The target is a GIY-YIG domain-containing protein from unclassified Candidatus Bathyarchaeota, and the sequence used may be just one domain of it. The site is formed mostly by two helices and their neighbouring loops, and the binder is a helical minibinder of 72 residues. All the structures and outcomes here come from prediction rather than measurement, so real binding may differ.

Target sequence: MRGVYVLLISVEDGVQMEVGALGLIKLGPGRYAYVGSALGSHSSSIEGRLSRHYSDHKKMHWHIDYILKDPKVKLKAAIFSESRNAQECNLVKKICNYEFAFVGTKDFGSSDCSCLSHLIMLNLRENIAQRHLWNKFIELGLKPQIWKIKS

Starting binder: GPEEMIAWLEEQLERLKNGELTDEDLVDIFEEIERVTKAGLKFKSEAQKEQFRAAVRRLLDEQNEAQDANNQ

In the starting model, the binder's second and third helices lie across a hydrophobic patch made of target F100, L124 and I128. Around it are polar target residues, including N97, E99, N123, R125, R131 and K136. Each variant is made from, and compared with, the best design so far, which I'll call the working design. Mutations are always in the binder.

The first variant combines L60Q and Q63M on the third helix. L60 rests against target F100, while Q63 lies on target L124 and hydrogen bonds to the backbone of N123 and R125. Predicted recognition of the target is far poorer than in the working design. The model finds no reliable way to dock this variant. Glutamine puts a polar group against an aromatic ring and methionine cannot replace the amide's hydrogen bonds, so either could be responsible.

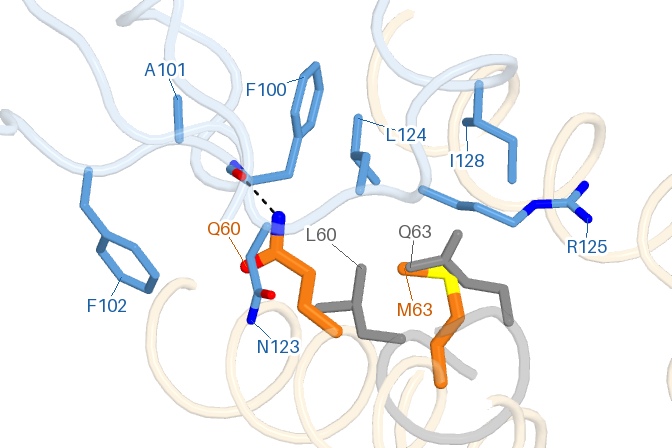
L60Q and Q63M near target F100, N123, L124 and R125, with old side chains in gray, new ones in orange and target residues in blue. Here and below, any dashes link polar atoms that lie close in one sampled model; the description keeps to bonds found in a majority of the models.

E62L replaces a third-helix glutamate that has no consistent contact with the target. Its predicted affinity comes out ahead, and it becomes the working design. The leucine stays clear of the target too, so contacts don't explain the gain. It may stabilize the binder's own helix.

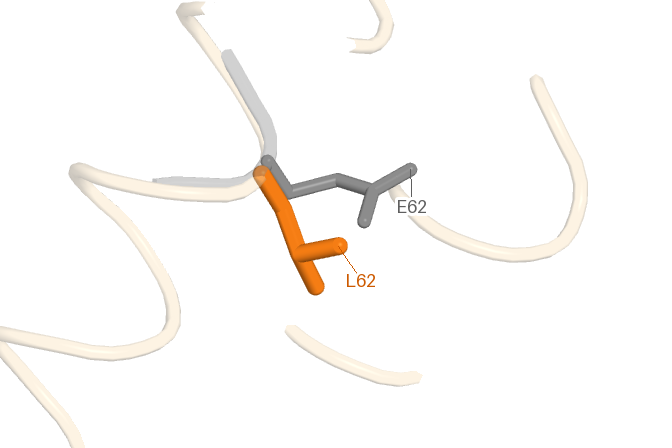
The E62L position, with no target residue near enough to show.

Next come K38T and A47E. K38, on the second helix, hydrogen bonds to the backbone of target K94 and C96 and leans on N97, while A47 sits away from the interface. This variant is expected to associate much less readily than the working design. No dependable complex emerges. Threonine is probably too short to reach that backbone, though A47E could also contribute.

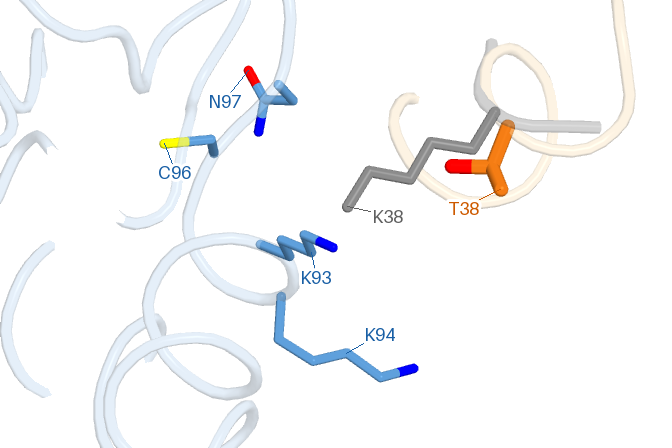
K38T superimposed on the earlier design's pose, beside target K93, K94, C96 and N97.

E31Q and N64K change both contacting helices. E31 sits near a like charge, target E139, and N64 hydrogen bonds to target R31, N123 and the R125 backbone. The predicted change in binding is a decrease. Q31 finds a hydrogen bond to target N135 and binder Q63 adds one through its backbone, but K64 keeps only N123 as a partner. A lysine near two arginines is a plausible problem, although the mutations aren't tested separately.

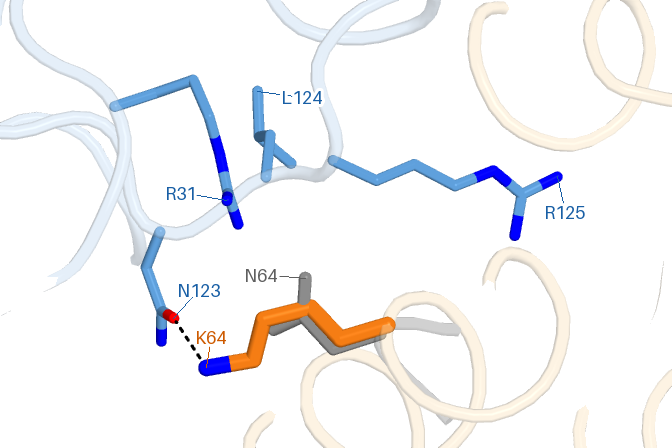
N64K with target R31, N123, L124 and R125.

L60Q now appears with Q63L, again changing the leucine on target F100 and the glutamine that bonds to the N123 and R125 backbone. The pair is predicted to leave the binder far less able to bind. Its placement on the target becomes uncertain. Like methionine, leucine at 63 cannot make the amide's bonds, but both variants share L60Q, so neither isolates that loss.

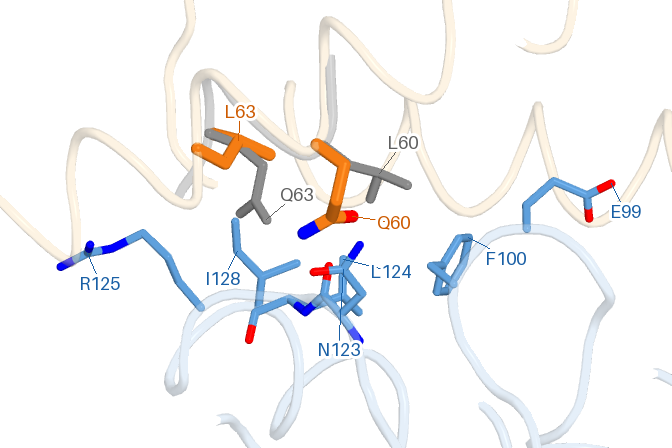
L60Q and Q63L overlaid on the earlier design's pose, near target F100, N123, L124 and R125.

Another variant pairs K38R with Q67P. K38 reaches the backbone of target K94 and C96, and Q67, near the end of the third helix, lies against target R125. In the model, complex formation is essentially unaffected, so the working design stays. R38 keeps the backbone bonds, as a long cationic side chain might be expected to. P67 only grazes R125, while binder D68 settles against target N127, close to the like charge of E126.

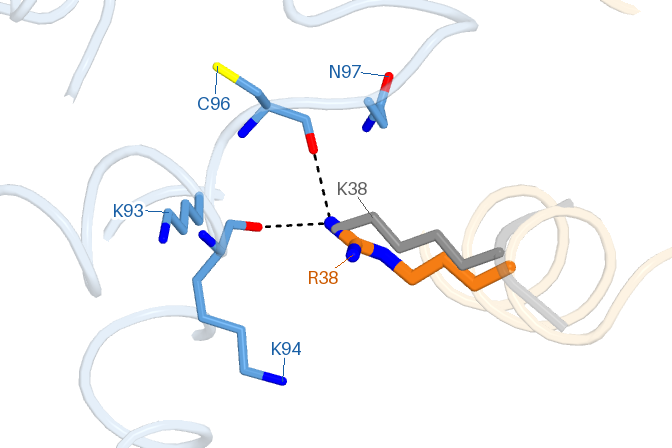
K38R beside target K93, K94, C96 and N97.

F30H changes a second-helix residue that nestles against target F100, L124 and I128. Recognition is predicted to be much poorer than in the working design, and the model cannot settle on a bound arrangement. Histidine is also a flat ring, but it is smaller and more polar. Burying its nitrogens in this greasy patch is probably costly.

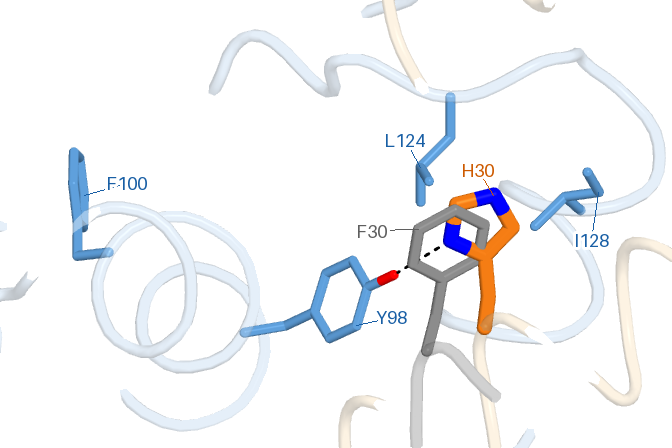
F30H among target Y98, F100, L124 and I128.

K38Q alters only the lysine that touches target N97 and bonds to the K94 and C96 backbone. Its computed affinity comes out far behind, with no trustworthy docked structure. Glutamine can donate hydrogen bonds, but it is shorter and neutral. Taken with the threonine and arginine variants, this suggests a need for reach and positive charge, which suit the backbone carbonyls exposed at the end of a helix.

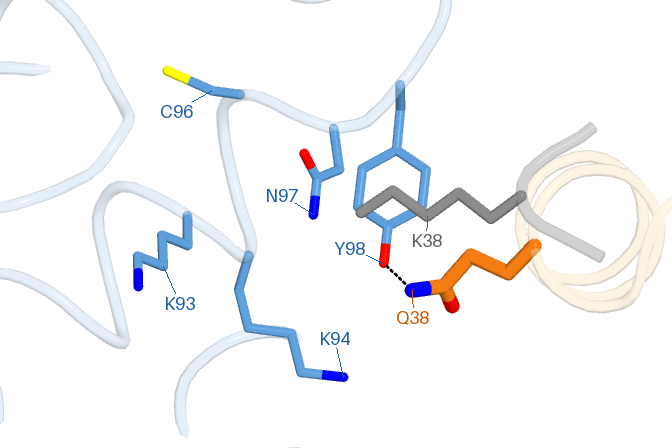
K38Q next to target K93, K94, C96, N97 and Y98.

Q63E and N71Q are tried together. Q63 bonds to the backbone of target N123 and R125, whereas N71 only brushes target N127. The modelled variant associates less readily than the working design. E63 forms a salt bridge with R125 but gives up the backbone bonds, and Q71 has no lasting contact. Binder L26 also leaves target I128, and N64 loses its bond to the R125 backbone. A carboxylate cannot donate hydrogen bonds as an amide does, which is my guess at the cause, though N71Q may play a part.

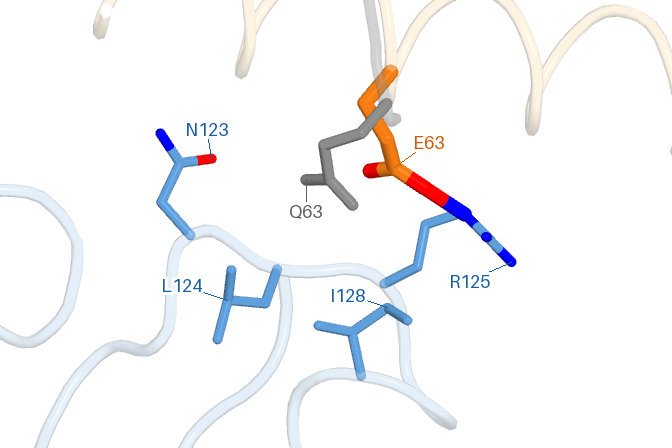
Q63E with target N123, L124, R125 and I128.

D23W and E34K both fall on the second helix. D23 lightly touches target N127 and I128 in the working design. E34 hydrogen bonds to target N97, contacts F100 and forms a salt bridge with K136, with E139 nearby. The prediction is a large decrease in binding, and no convincing complex forms. Lysine at 34 would turn the attraction to K136 into repulsion, and tryptophan might crowd the edge of the site, but the two effects can't be separated.

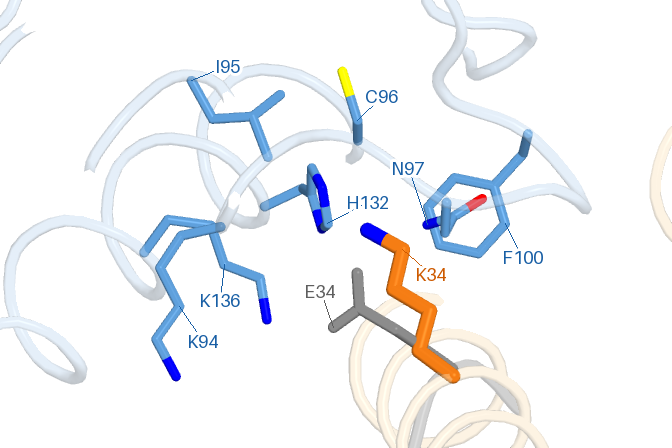
E34K placed on the earlier design's pose, near target N97, F100, H132 and K136.

K38R is then tried alone, replacing the lysine at the backbone of target K94 and C96. It is predicted to leave the binder about as able to bind as before, and it isn't kept. The arginine bonds to the backbone of K93 as well as K94 and C96. Apparently lysine already supplies what this spot needs.

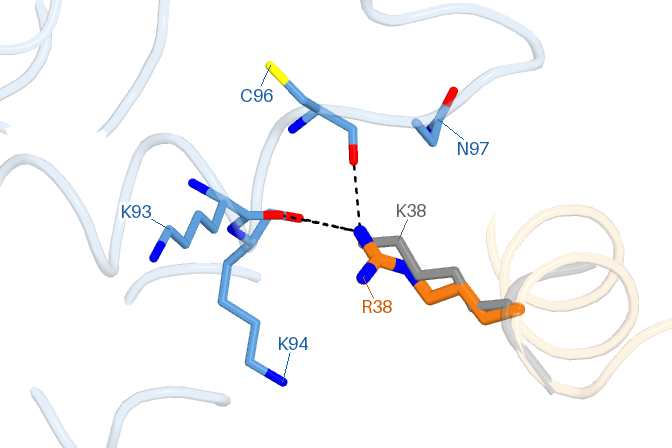
The K38R side chain alongside target K93, K94, C96 and N97.

A66Q and A69T replace two alanines late in the third helix, neither in regular contact with the target. Together they are predicted to favor complex formation, and this becomes the working design, with E62L retained. The new side chains also stay off the target, but the backbone of binder Q63 gains a hydrogen bond to target R125. The helix end may sit a little differently. That bond has also appeared in variants that brought no gain, so it isn't a full explanation, and neither mutation can be credited alone.

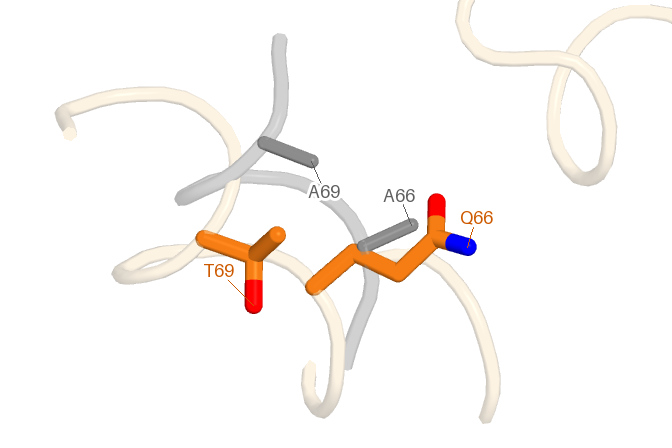
A66Q and A69T, with no target residue close enough to draw.

E34D shortens the acid that pairs with target K136 and hydrogen bonds to N97. Predicted recognition is about equal to that of the working design, which is retained. D34 keeps both interactions and touches target F100. Binder R53 gains a salt bridge to target E99, while T37 loses its bond to E99 and F30 slips off I128. Either acid seems adequate here.

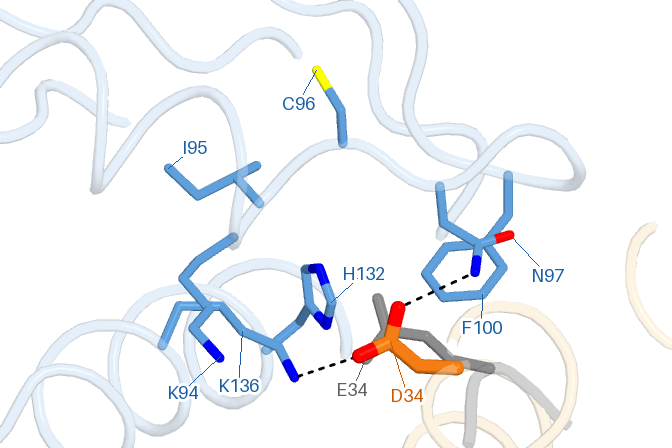
E34D with target N97, F100, H132 and K136.

L60Q on its own changes the leucine lying against target F100. Its predicted affinity falls far behind that of the working design. Q60 contacts target N123 instead, binder F30 loses F100 as well, and the hydrogen bonds from E34 and T37 disappear. A new salt bridge between binder E24 and target R131 doesn't compensate. Leucine probably holds the nonpolar packing around F100 together, and its loss may be enough to explain both earlier L60Q variants.

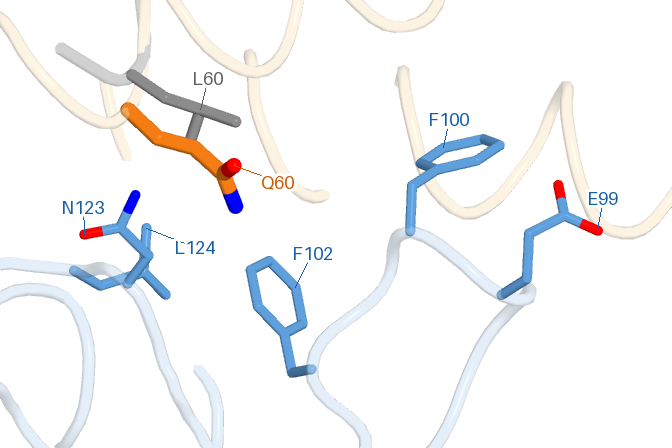
L60Q near target E99, F100, F102, N123 and L124.

Q67W puts a large aromatic ring where glutamine now only skims target R125. This variant is expected to associate less readily than the working design. The tryptophan does lie against R125, and binder E24 pairs with target R131, but F30 loses touch with I128. The bulk may nudge the binder out of position. Since E34D loses that same contact without a penalty, the explanation is tentative.

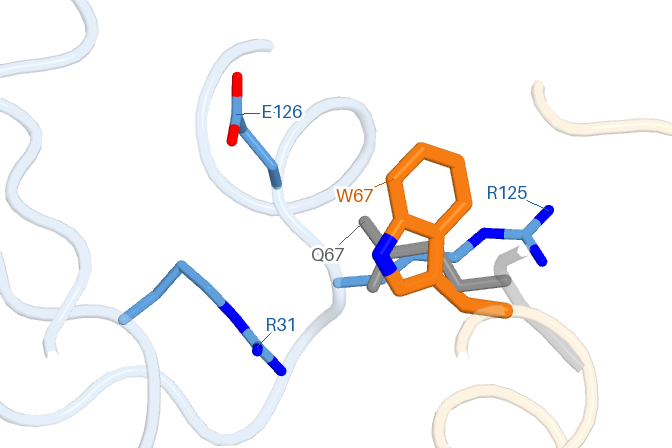
Q67W beside target R31, R125 and E126.

Q67P replaces the same glutamine, with its slight hold on target R125. The model shows essentially no change in binding, and the mutation isn't carried forward. Proline touches R125 just as lightly. It usually disrupts helices, but this close to the chain's end there is probably little to disturb.

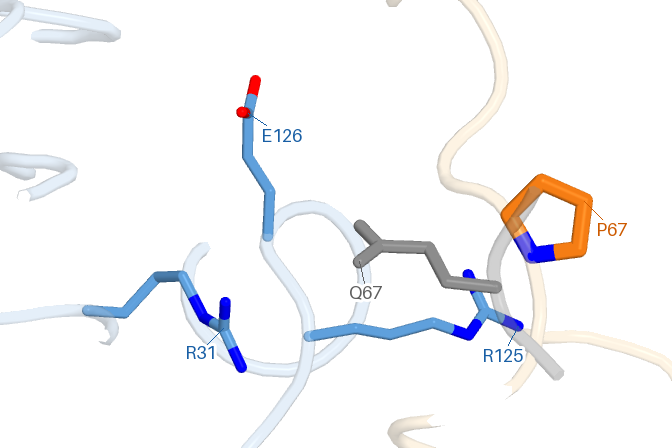
Q67P alongside target R31, R125 and E126.

K38R returns in the current working design, where the lysine bonds to the backbone of target C96. The binder is predicted to remain just about as able to bind, so lysine stays. Arginine reaches the backbone of both K94 and C96, and again the extra bonding brings no evident benefit.

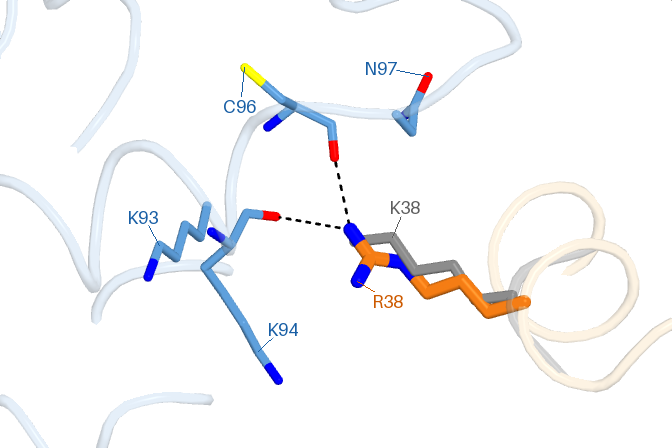
K38R near target K93, K94, C96 and N97.

V27A trims a second-helix valine that sits against target I128 and R131. It is predicted to strongly disfavor complex formation. Alanine still touches both residues, and binder D28 and E31 form salt bridges with R131. However, D23 loses its contact with I128, and K38 its bond to the C96 backbone. The smaller side chain probably fills the space poorly and lets the helix shift.

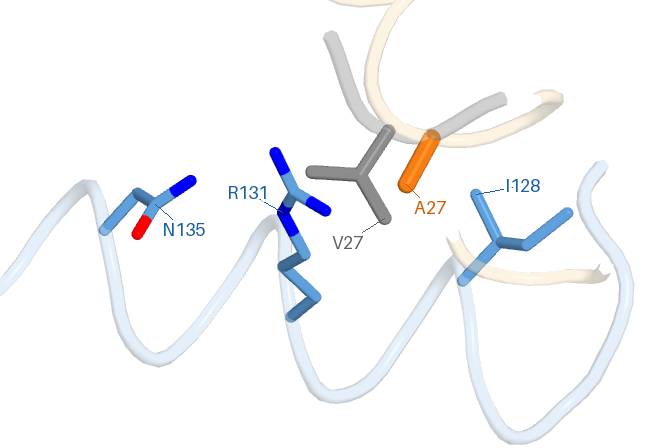
V27A with target I128, R131 and N135.

The best design overall carries E62L, A66Q and A69T. Its modelled interface is confident, and it is predicted to bind far better than the starting design, even though none of these residues makes steady contact with the target.

Final binder: GPEEMIAWLEEQLERLKNGELTDEDLVDIFEEIERVTKAGLKFKSEAQKEQFRAAVRRLLDLQNEQQDTNNQ

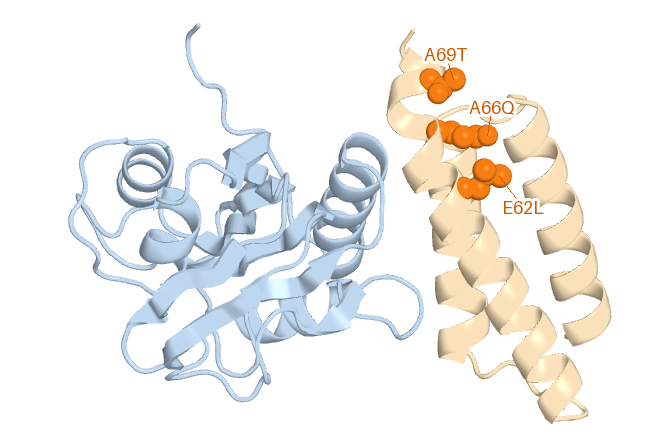
The whole final complex, with the target in pale blue, the binder in pale orange and the side chains that differ from the start as orange spheres.

For this target, the predictions favor a well-filled nonpolar core: binder F30 against target F100, L124 and I128, L60 against F100, and V27 against I128 and R131. Around it, they favor lysine or arginine at binder position 38 for the target backbone near C96, and an acid at 34 for target N97 and K136. They also support keeping amides at 63 and 64 for the target's N123 to R125 loop, although that evidence comes only from paired mutations.

The changes to avoid are polar side chains at 30 or 60, a smaller one at 27, a shorter neutral one at 38 and a bulky ring at 67. New salt bridges don't make up for disturbed packing or backbone bonds in these models. The predicted gains come from keeping the contacting residues and adjusting third-helix positions that lie off the interface.